Client: Which surface of the target does this antibody Fv cover?

The target is the CBM20 domain of Bacillus sp. cyclomaltodextrin glucanotransferase: ILTGDQVTVRFVINNASTTLGQNIYLTGNVAELGNWSTGSTAIGPAFNQVIHQYPTWYYDVSVPAGKELEFKFFKKNGSTITWEGGSNHKFTTPASGTATVTVNWQ

The starting design is: VH: EVQLVQSGAEVKKPGSSVKVSCKASGGTFRDYLYSWVRQAPGQGLEWMGAILLLFGDLNYAQKFQGRVTITADESTSTAYMELSSLRSEDTAVYYCARIGRGRNYFDYWGQGTLVTVSS VL: NFMLTQPHSVSESPGKTVTISCTRSSGSIDAYEVQWYQQRPGSAPTTVIYENNKRPSGVPDRFSGSIDSSSNSASLTISGLKTEDEADYYCQSLDSSTGSIIFGGGTKLTVL

The predicted pose of the binder on its target:
Amino acid sequence: ILTGDQVTVRFVINNASTTLGQNIYLTGNVAELGNWSTGSTAIGPAFNQVIHQYPTWYYDVSVPAGKELEFKFFKKNGSTITWEGGSNHKFTTPASGTATVTVNWQ
Amino acid sequence: EVQLVQSGAEVKKPGSSVKVSCKASGGTFRDYLYSWVRQAPGQGLEWMGAILLLFGDLNYAQKFQGRVTITADESTSTAYMELSSLRSEDTAVYYCARIGRGRNYFDYWGQGTLVTVSS
Amino acid sequence: NFMLTQPHSVSESPGKTVTISCTRSSGSIDAYEVQWYQQRPGSAPTTVIYENNKRPSGVPDRFSGSIDSSSNSASLTISGLKTEDEADYYCQSLDSSTGSIIFGGGTKLTVL
Repeated sequence: ILTGDQVTVRFVINNASTTLGQNIYLTGNVAELGNWSTGSTAIGPAFNQVIHQYPTWYYDVSVPAGKELEFKFFKKNGSTITWEGGSNHKFTTPASGTATVTVNWQ
Repeated sequence: EVQLVQSGAEVKKPGSSVKVSCKASGGTFRDYLYSWVRQAPGQGLEWMGAILLLFGDLNYAQKFQGRVTITADESTSTAYMELSSLRSEDTAVYYCARIGRGRNYFDYWGQGTLVTVSS
Repeated sequence: NFMLTQPHSVSESPGKTVTISCTRSSGSIDAYEVQWYQQRPGSAPTTVIYENNKRPSGVPDRFSGSIDSSSNSASLTISGLKTEDEADYYCQSLDSSTGSIIFGGGTKLTVL
């Protein structure tokens, strides 16, 4: 597998309720997920397309193929960051095609 | 350059169907969500439904459920909207519009297709 | 589905400021981000505000958006009005219970 090969993953987070001014973001262990930044390179705010209902959020992101991703969601309101609890989520991307990974807010 | 080019105006009789096309250029067709939005004369915008081929997503507005069919053909980069059992109140301009990956808004709109339903 | 209520029309002189409201009828305005579209006569809509208060490239900074949770509404503010701003303006949100895109009824802006 070439390190440059990309696949599109749909990241789905359930039970991610927000309060006024909060938005949901995703970050993780690859550049395409912001290299754990909570700043401008994090994924978000959520793409609340017509496909998923609040408080479920999703993000379609092109990420490296055949790679173990670690990722986590956070809520952001201005400079205020609230991470989900628990351990990082893990998901190994397929060699080709697309994938969906669904997690619950911890 | 991204363009959404729609099929030409149509005049239809009540009870018939219409199928409007929306050919996209620029970018990878399957990566974008294509919505259909209509606008009756002198009225506001009304969302009808959307399709995203990448994940096989399809959603219809409840008002049009059972009458609208949205499809897409990746090989021709074309989205379609078919509305059946036409009534005079379906007279409108029908727009296709696209939401890009990483966006929360319609970044490109087609030019619109006037469908006139008259007896 | 909820409704988004906008005034039918607003008018103001060139150089002045106008604010167009968009009030959500049920559920919270904060449940989904609000977009604003400009539509000139005979043309397809274009986006002037997305994600409550962000501007697409090419949209002047005299266009701004805001949310007021206490009135359950969004607002589009256009300062330094120009005659070219004369258009219909629509707010848009999402009804997350049905997955439906909801547009406001539209506001005709006249610049006199």

Consultant: It covers a strand surface bearing T8, R10, D60 and T98, and a loop running from F47 to I51. All structures and binding effects here are computed predictions, not measurements. Binder residues carry HC or LC for heavy or light chain, and the rest are the target's. Numbering is sequential along each chain, not an antibody scheme.

Client: Does HC L33S/LC I101M increase predicted binding, decrease it or leave it unchanged?

Consultant: It decreases it. HC L33 in CDR-H1 grazes Q49 and V50, while LC I101 in CDR-L3 has no stable contact. The mutant cannot be placed reliably, so the cause is unclear.

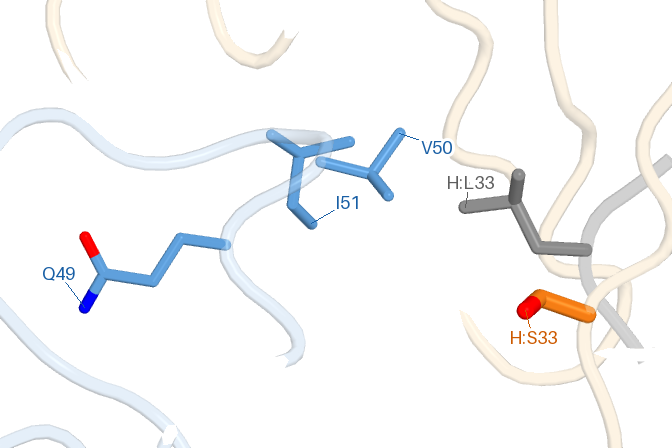
HC L33S is shown with target Q49, V50 and I51, the old side chain gray, the new one orange and the target blue. In every panel, a dashed line is a polar contact in that particular model; some don't hold up in repeat predictions, and the text doesn't count them.

Client: Does HC L52F/LC S96G retain less predicted affinity than the start?

Consultant: No, about the same. HC 52 in CDR-H2 skims R10 and D60 either way. In a shifted pose, LC G96 in CDR-L3 hydrogen-bonds backbone to backbone with Y54, and HC N104 bonds to the F47 and N48 backbones, without net benefit.

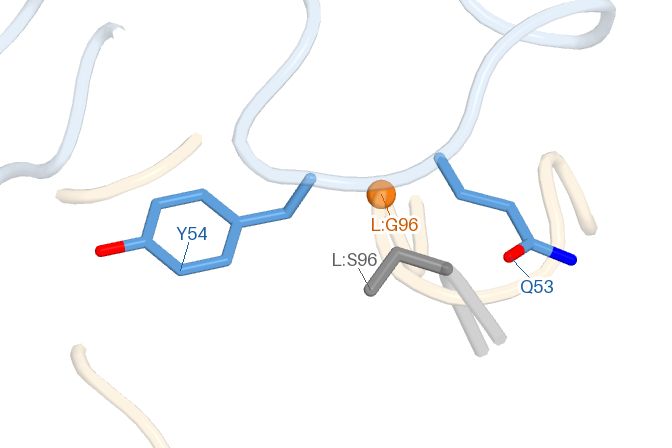
LC S96G is shown with target Q53 and Y54.

Client: With LC K54Y/I101M, is the binder expected to hold more firmly?

Consultant: No, about as firmly as before. LC 54 in CDR-L2 stays out of contact. The pose moves, LC M101 rests against Q49, and HC S35 and HC W47 hydrogen-bond to that glutamine, but this brings no advantage.

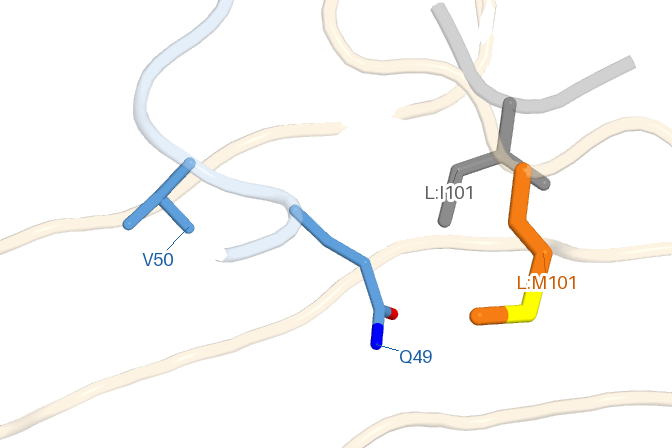
LC I101M is shown with target Q49 and V50.

Client: Where does HC D57I/LC S96V stand in predicted binding?

Consultant: Behind the start. HC D57 in CDR-H2 forms a salt bridge with R10 and lies against I51, whereas LC S96 only brushes Y54. Isoleucine cannot pair with arginine's charge, a plausible cost, though the new pose is uncertain.

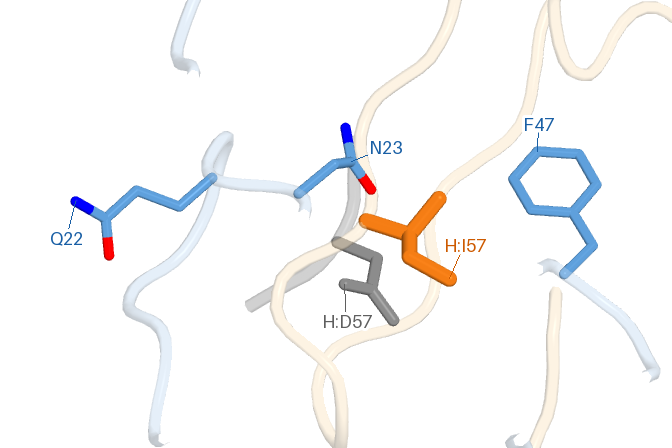
HC D57I is shown with target Q22, N23 and F47, the old binder overlaid on the new pose.

Client: How would you classify the predicted effect of HC N59I/LC I101F?

Consultant: Decreased binding. HC N59 in CDR-H2 touches V50 and hydrogen-bonds to its backbone, a bond isoleucine's side chain cannot make. Phenylalanine also adds bulk at LC 101, and no dependable structure emerges to separate these effects.

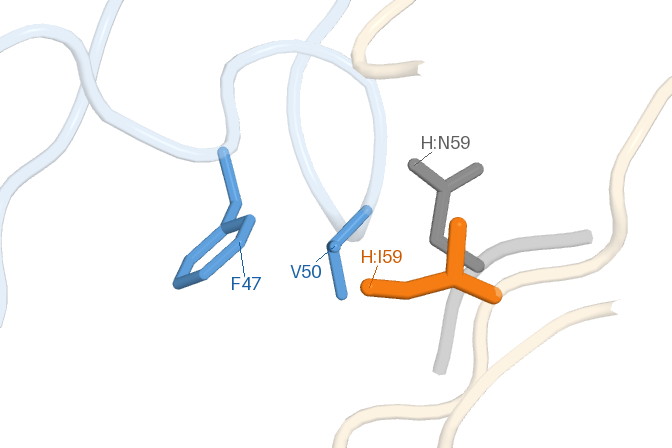
HC N59I is shown with target F47 and V50, the old binder overlaid on the new pose.

Client: Does HC D57Y/N59Y retain less computed affinity?

Consultant: Yes, less. Bulky rings replace both the salt-bridge partner of R10 and the amide that bonds to V50. Their placement is unresolved, but I infer that short polar side chains suit this patch.

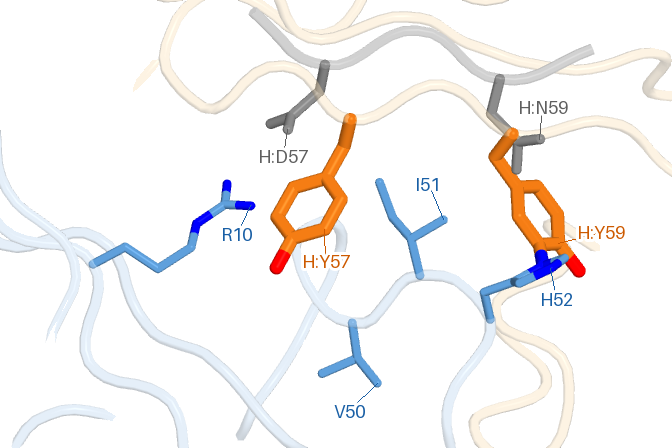
HC D57Y/N59Y is shown with target R10, V50, I51 and H52.

Client: Would HC F55D/D57L give a firmer modelled grip?

Consultant: No, a weaker one, with no trustworthy pose. HC F55 in CDR-H2 lies across T8, R10, D60 and T98. Aspartate there gives up the ring and may repel D60, while leucine at HC 57 removes the charge facing R10.

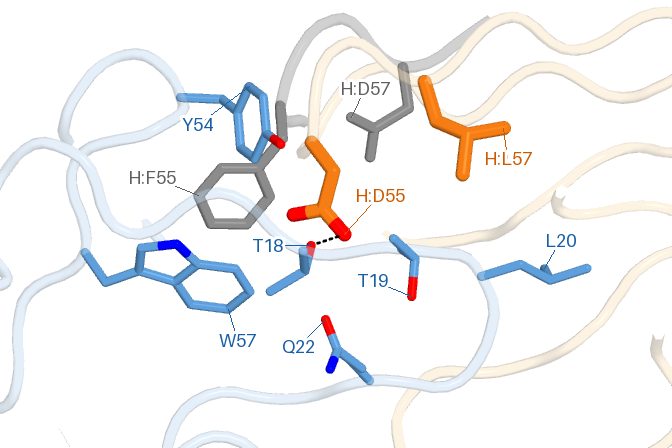
HC F55D/D57L is shown with target T18, L20, Y54 and W57, the old binder overlaid on the new pose.

Client: Where do the predictions put HC L33Q/I99E?

Consultant: Behind the start. HC L33 and CDR-H3's HC I99 both lightly touch Q49. Polar or charged groups may be costly to bury there, but the mutant's geometry is too uncertain to tell.

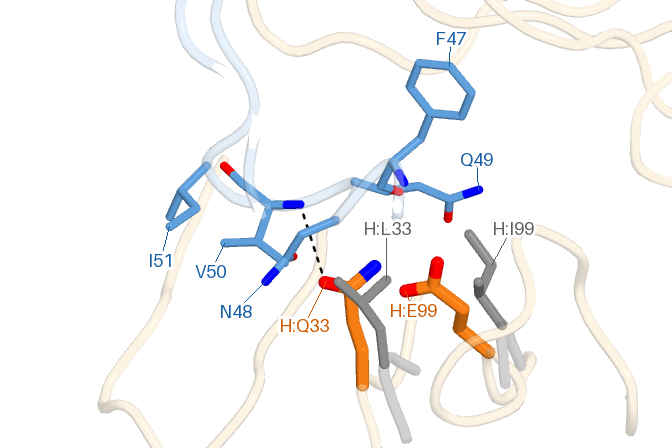
HC L33Q/I99E is shown with target F47 through I51.

Client: What does HC F55N/R101S do to predicted binding?

Consultant: It decreases it. HC R101 in CDR-H3 only grazes T8 and S62, so I suspect the lost HC F55 ring. Neither edit is isolated, however, and the new contacts are unresolved.

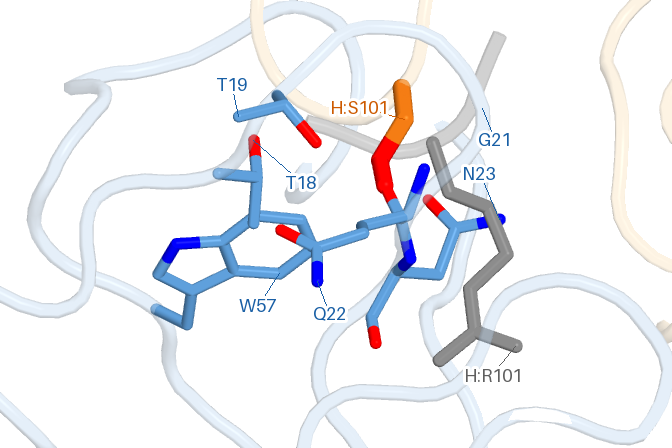
HC R101S is shown with target T18, Q22, N23 and W57, the old binder overlaid on the new pose.

Client: Does HC L54H/R103I keep less predicted affinity?

Consultant: No, about the same. Histidine at HC 54 keeps leucine's contact with T8 but not T98, and HC 103 loses its backbone hydrogen bond to Q49. As the binder shifts, HC R30 bonds to T8 and S62, perhaps compensating.

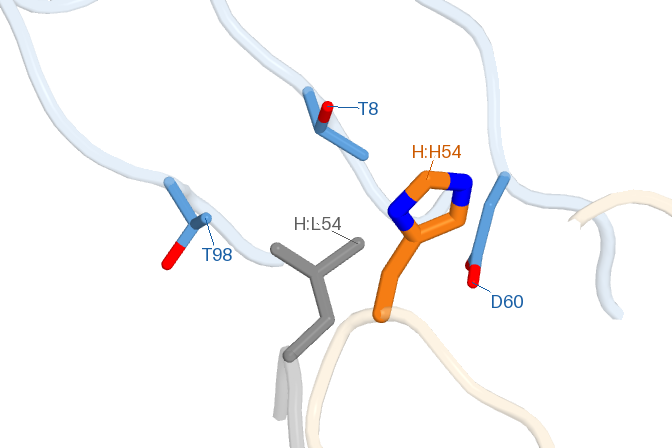
HC L54H is shown with target T8, D60 and T98.

Client: Is HC A50M/LC G99W expected to hold more tightly?

Consultant: No, about as tightly. HC A50 in CDR-H2 and LC G99 in CDR-L3 both just reach V50. With the larger side chains there is no reliable pose, so contacts cannot explain the tolerance.

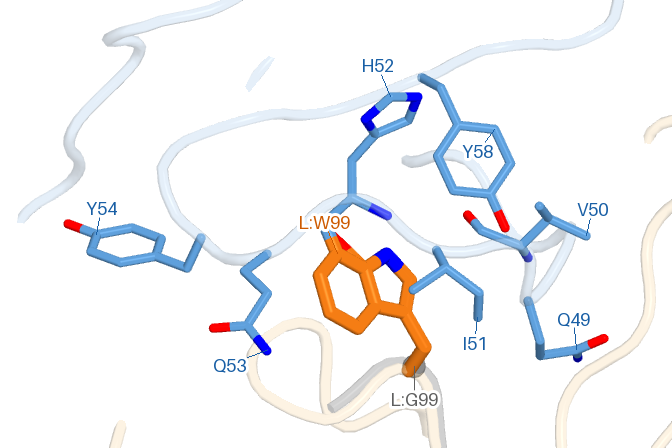
LC G99W is shown with target Q49 through Y54, the old binder overlaid on the new pose.

Client: Where does HC L54S/R101Y stand in computed binding?

Consultant: Behind the start. Serine offers less surface to T8 and T98 than leucine, and tyrosine removes a positive charge near T8 and S62. Either could matter, as the new arrangement is unclear.

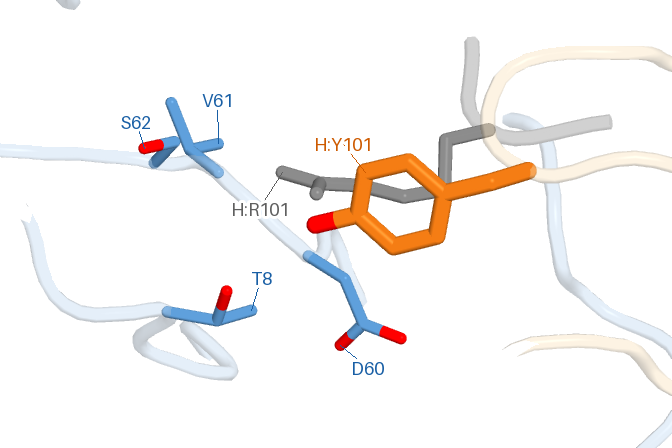
HC R101Y is shown with target T8, D60, V61 and S62.

Client: Classify the predicted effect of HC I99Q/LC G99F.

Consultant: Essentially unchanged. Both positions start with marginal contact. In a shifted pose, HC Q99 hydrogen-bonds to N48 and LC F99 lies against Q49, V50, H52 and Q53. Added contacts need not improve predicted binding.

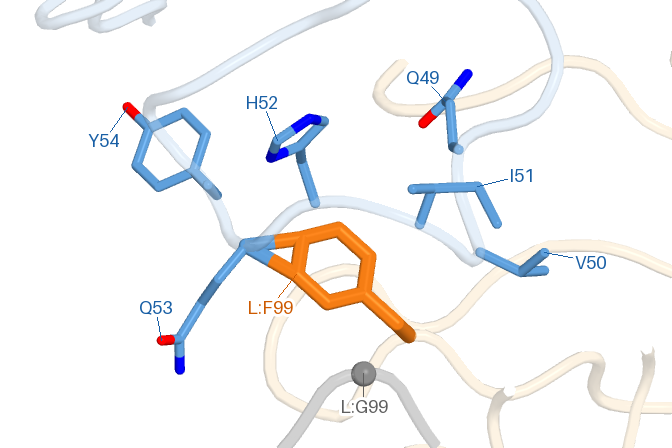
LC G99F is shown with target Q49 through Y54.

Client: Does HC F55R/LC S97Y retain less modelled affinity?

Consultant: Yes, less. LC S97 in CDR-L3 only brushes Q53, while arginine at HC 55 replaces a well-packed ring with a charge that R10 may repel. Without a settled pose, that remains inference.

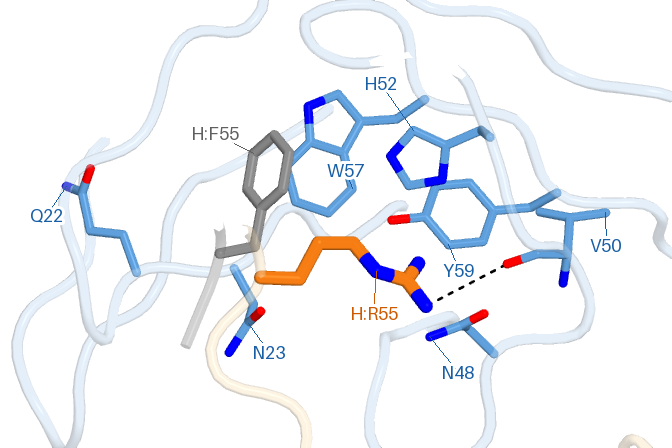
HC F55R is shown with target N23, N48, V50 and W57, the old binder overlaid on the new pose.

Client: Would HC G100D/LC E33Q hold more firmly in the predictions?

Consultant: Yes, more firmly, and it becomes the best design so far. HC 100 in CDR-H3 has no stable contact before or after. LC 33 in CDR-L1 goes from grazing P45 to packing against it. A neutral amide may suit proline's nonpolar ring better than a carboxylate, but either edit could be responsible.

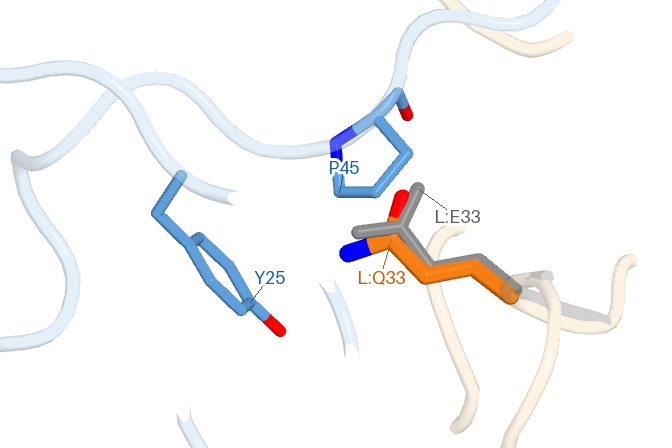
LC E33Q is shown with target Y25 and P45, the old binder overlaid on the new pose.

Client: Where does adding LC A31H/S97I leave predicted binding?

Consultant: Slightly ahead, so both edits carry forward. LC A31 in CDR-L1 skims Q22, N23 and W57, whereas histidine settles against Y54, plausibly a favorable meeting of rings. The LC I97 backbone hydrogen-bonds to Q53, and LC D30 and LC Y32 gain bonds to the G21 and Y54 backbones respectively.

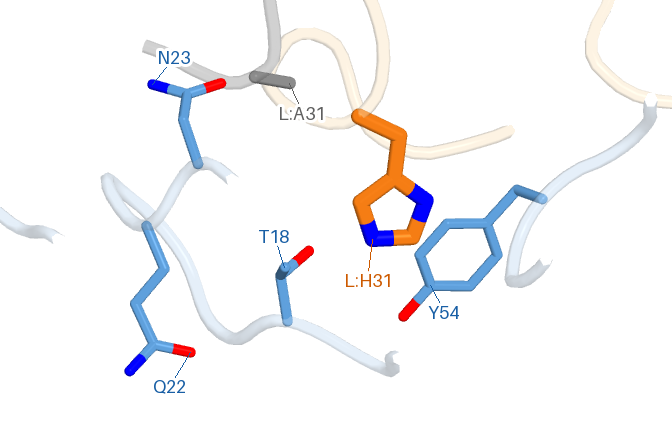
LC A31H is shown with target T18, Q22, N23 and Y54.

Client: Does HC I99T/LC G99K raise predicted binding, lower it or neither?

Consultant: It is about unchanged, so neither edit is kept. HC T99 now just reaches Q49, and LC K99 leans on V50, which glycine only brushes. Hydrogen bonds appear at A46 and N48 but vanish at Q53 and Y54, apparently an even trade.

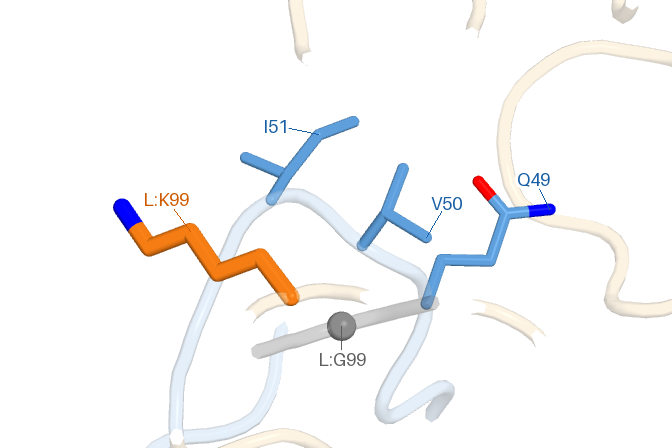
LC G99K is shown with target Q49, V50 and I51.

Client: Does LC H31Y/Q33E retain less predicted affinity than the best design so far?

Consultant: Yes, less. LC Y31 leaves Y54 for backbone hydrogen bonds to T18, T19 and L20, while LC D30 loses L20 and G21. The restored LC E33 touches P45 and bonds to the A46 backbone, so packing at P45 is not unique to glutamine. Burying the charge or leaving Y54 may be the cost.

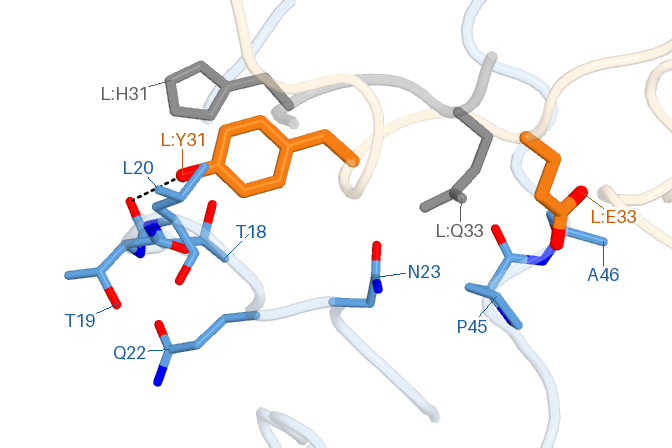
LC H31Y/Q33E is shown with target T18, T19, L20, P45 and A46.

Client: With HC D31S/I99T, is a firmer hold expected?

Consultant: Yes, firmer, and both edits are kept. Neither HC 31 in CDR-H1 nor HC 99 has a stable target contact before or after, and LC I97 loses its bond to Q53. The contacts do not explain this gain.

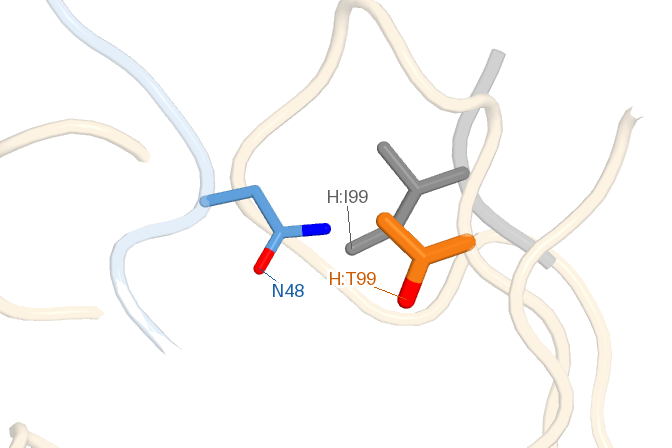
HC I99T is shown with target N48.

Client: Which design is best overall?

Consultant: The one carrying HC D31S/I99T/G100D and LC A31H/E33Q/S97I. It is predicted to bind far better than the start, with moderate confidence in its interface.

Its sequence is: VH: EVQLVQSGAEVKKPGSSVKVSCKASGGTFRSYLYSWVRQAPGQGLEWMGAILLLFGDLNYAQKFQGRVTITADESTSTAYMELSSLRSEDTAVYYCARTDRGRNYFDYWGQGTLVTVSS VL: NFMLTQPHSVSESPGKTVTISCTRSSGSIDHYQVQWYQQRPGSAPTTVIYENNKRPSGVPDRFSGSIDSSSNSASLTISGLKTEDEADYYCQSLDSITGSIIFGGGTKLTVL

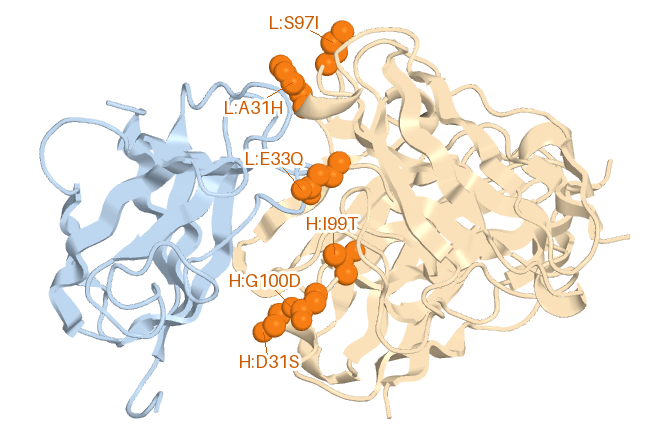
The final complex is shown with the target pale blue, the binder pale orange and side chains that differ from the start as orange spheres.

Client: What does this target want from a binder?

Consultant: The predictions favor keeping the CDR-H2 core: an aromatic ring at HC 55 over T8, R10, D60 and T98, an acid at HC 57 for R10, and a short amide at HC 59 for the V50 backbone. HC 54 seems to need enough bulk to reach T8, as leucine or histidine provides.

In the final model, HC R101 meets D60 and S62, HC N104 bonds to the A46 and N48 backbones, and nonpolar HC W47, LC L94 and LC I101 surround V50. The predictions also favor neutral glutamine at LC 33 beside P45 and histidine at LC 31 against Y54. HC S31, HC T99 and HC D100 accompany gains without stable contacts. Because the edits come in pairs, these individual preferences are inferred.

Avoid replacing HC F55, HC D57 or HC N59, since every mutant that does so is predicted to bind worse. Do not add bulk merely to gain contacts, either: mutants with tryptophan, phenylalanine or lysine at LC 99 bring no predicted improvement.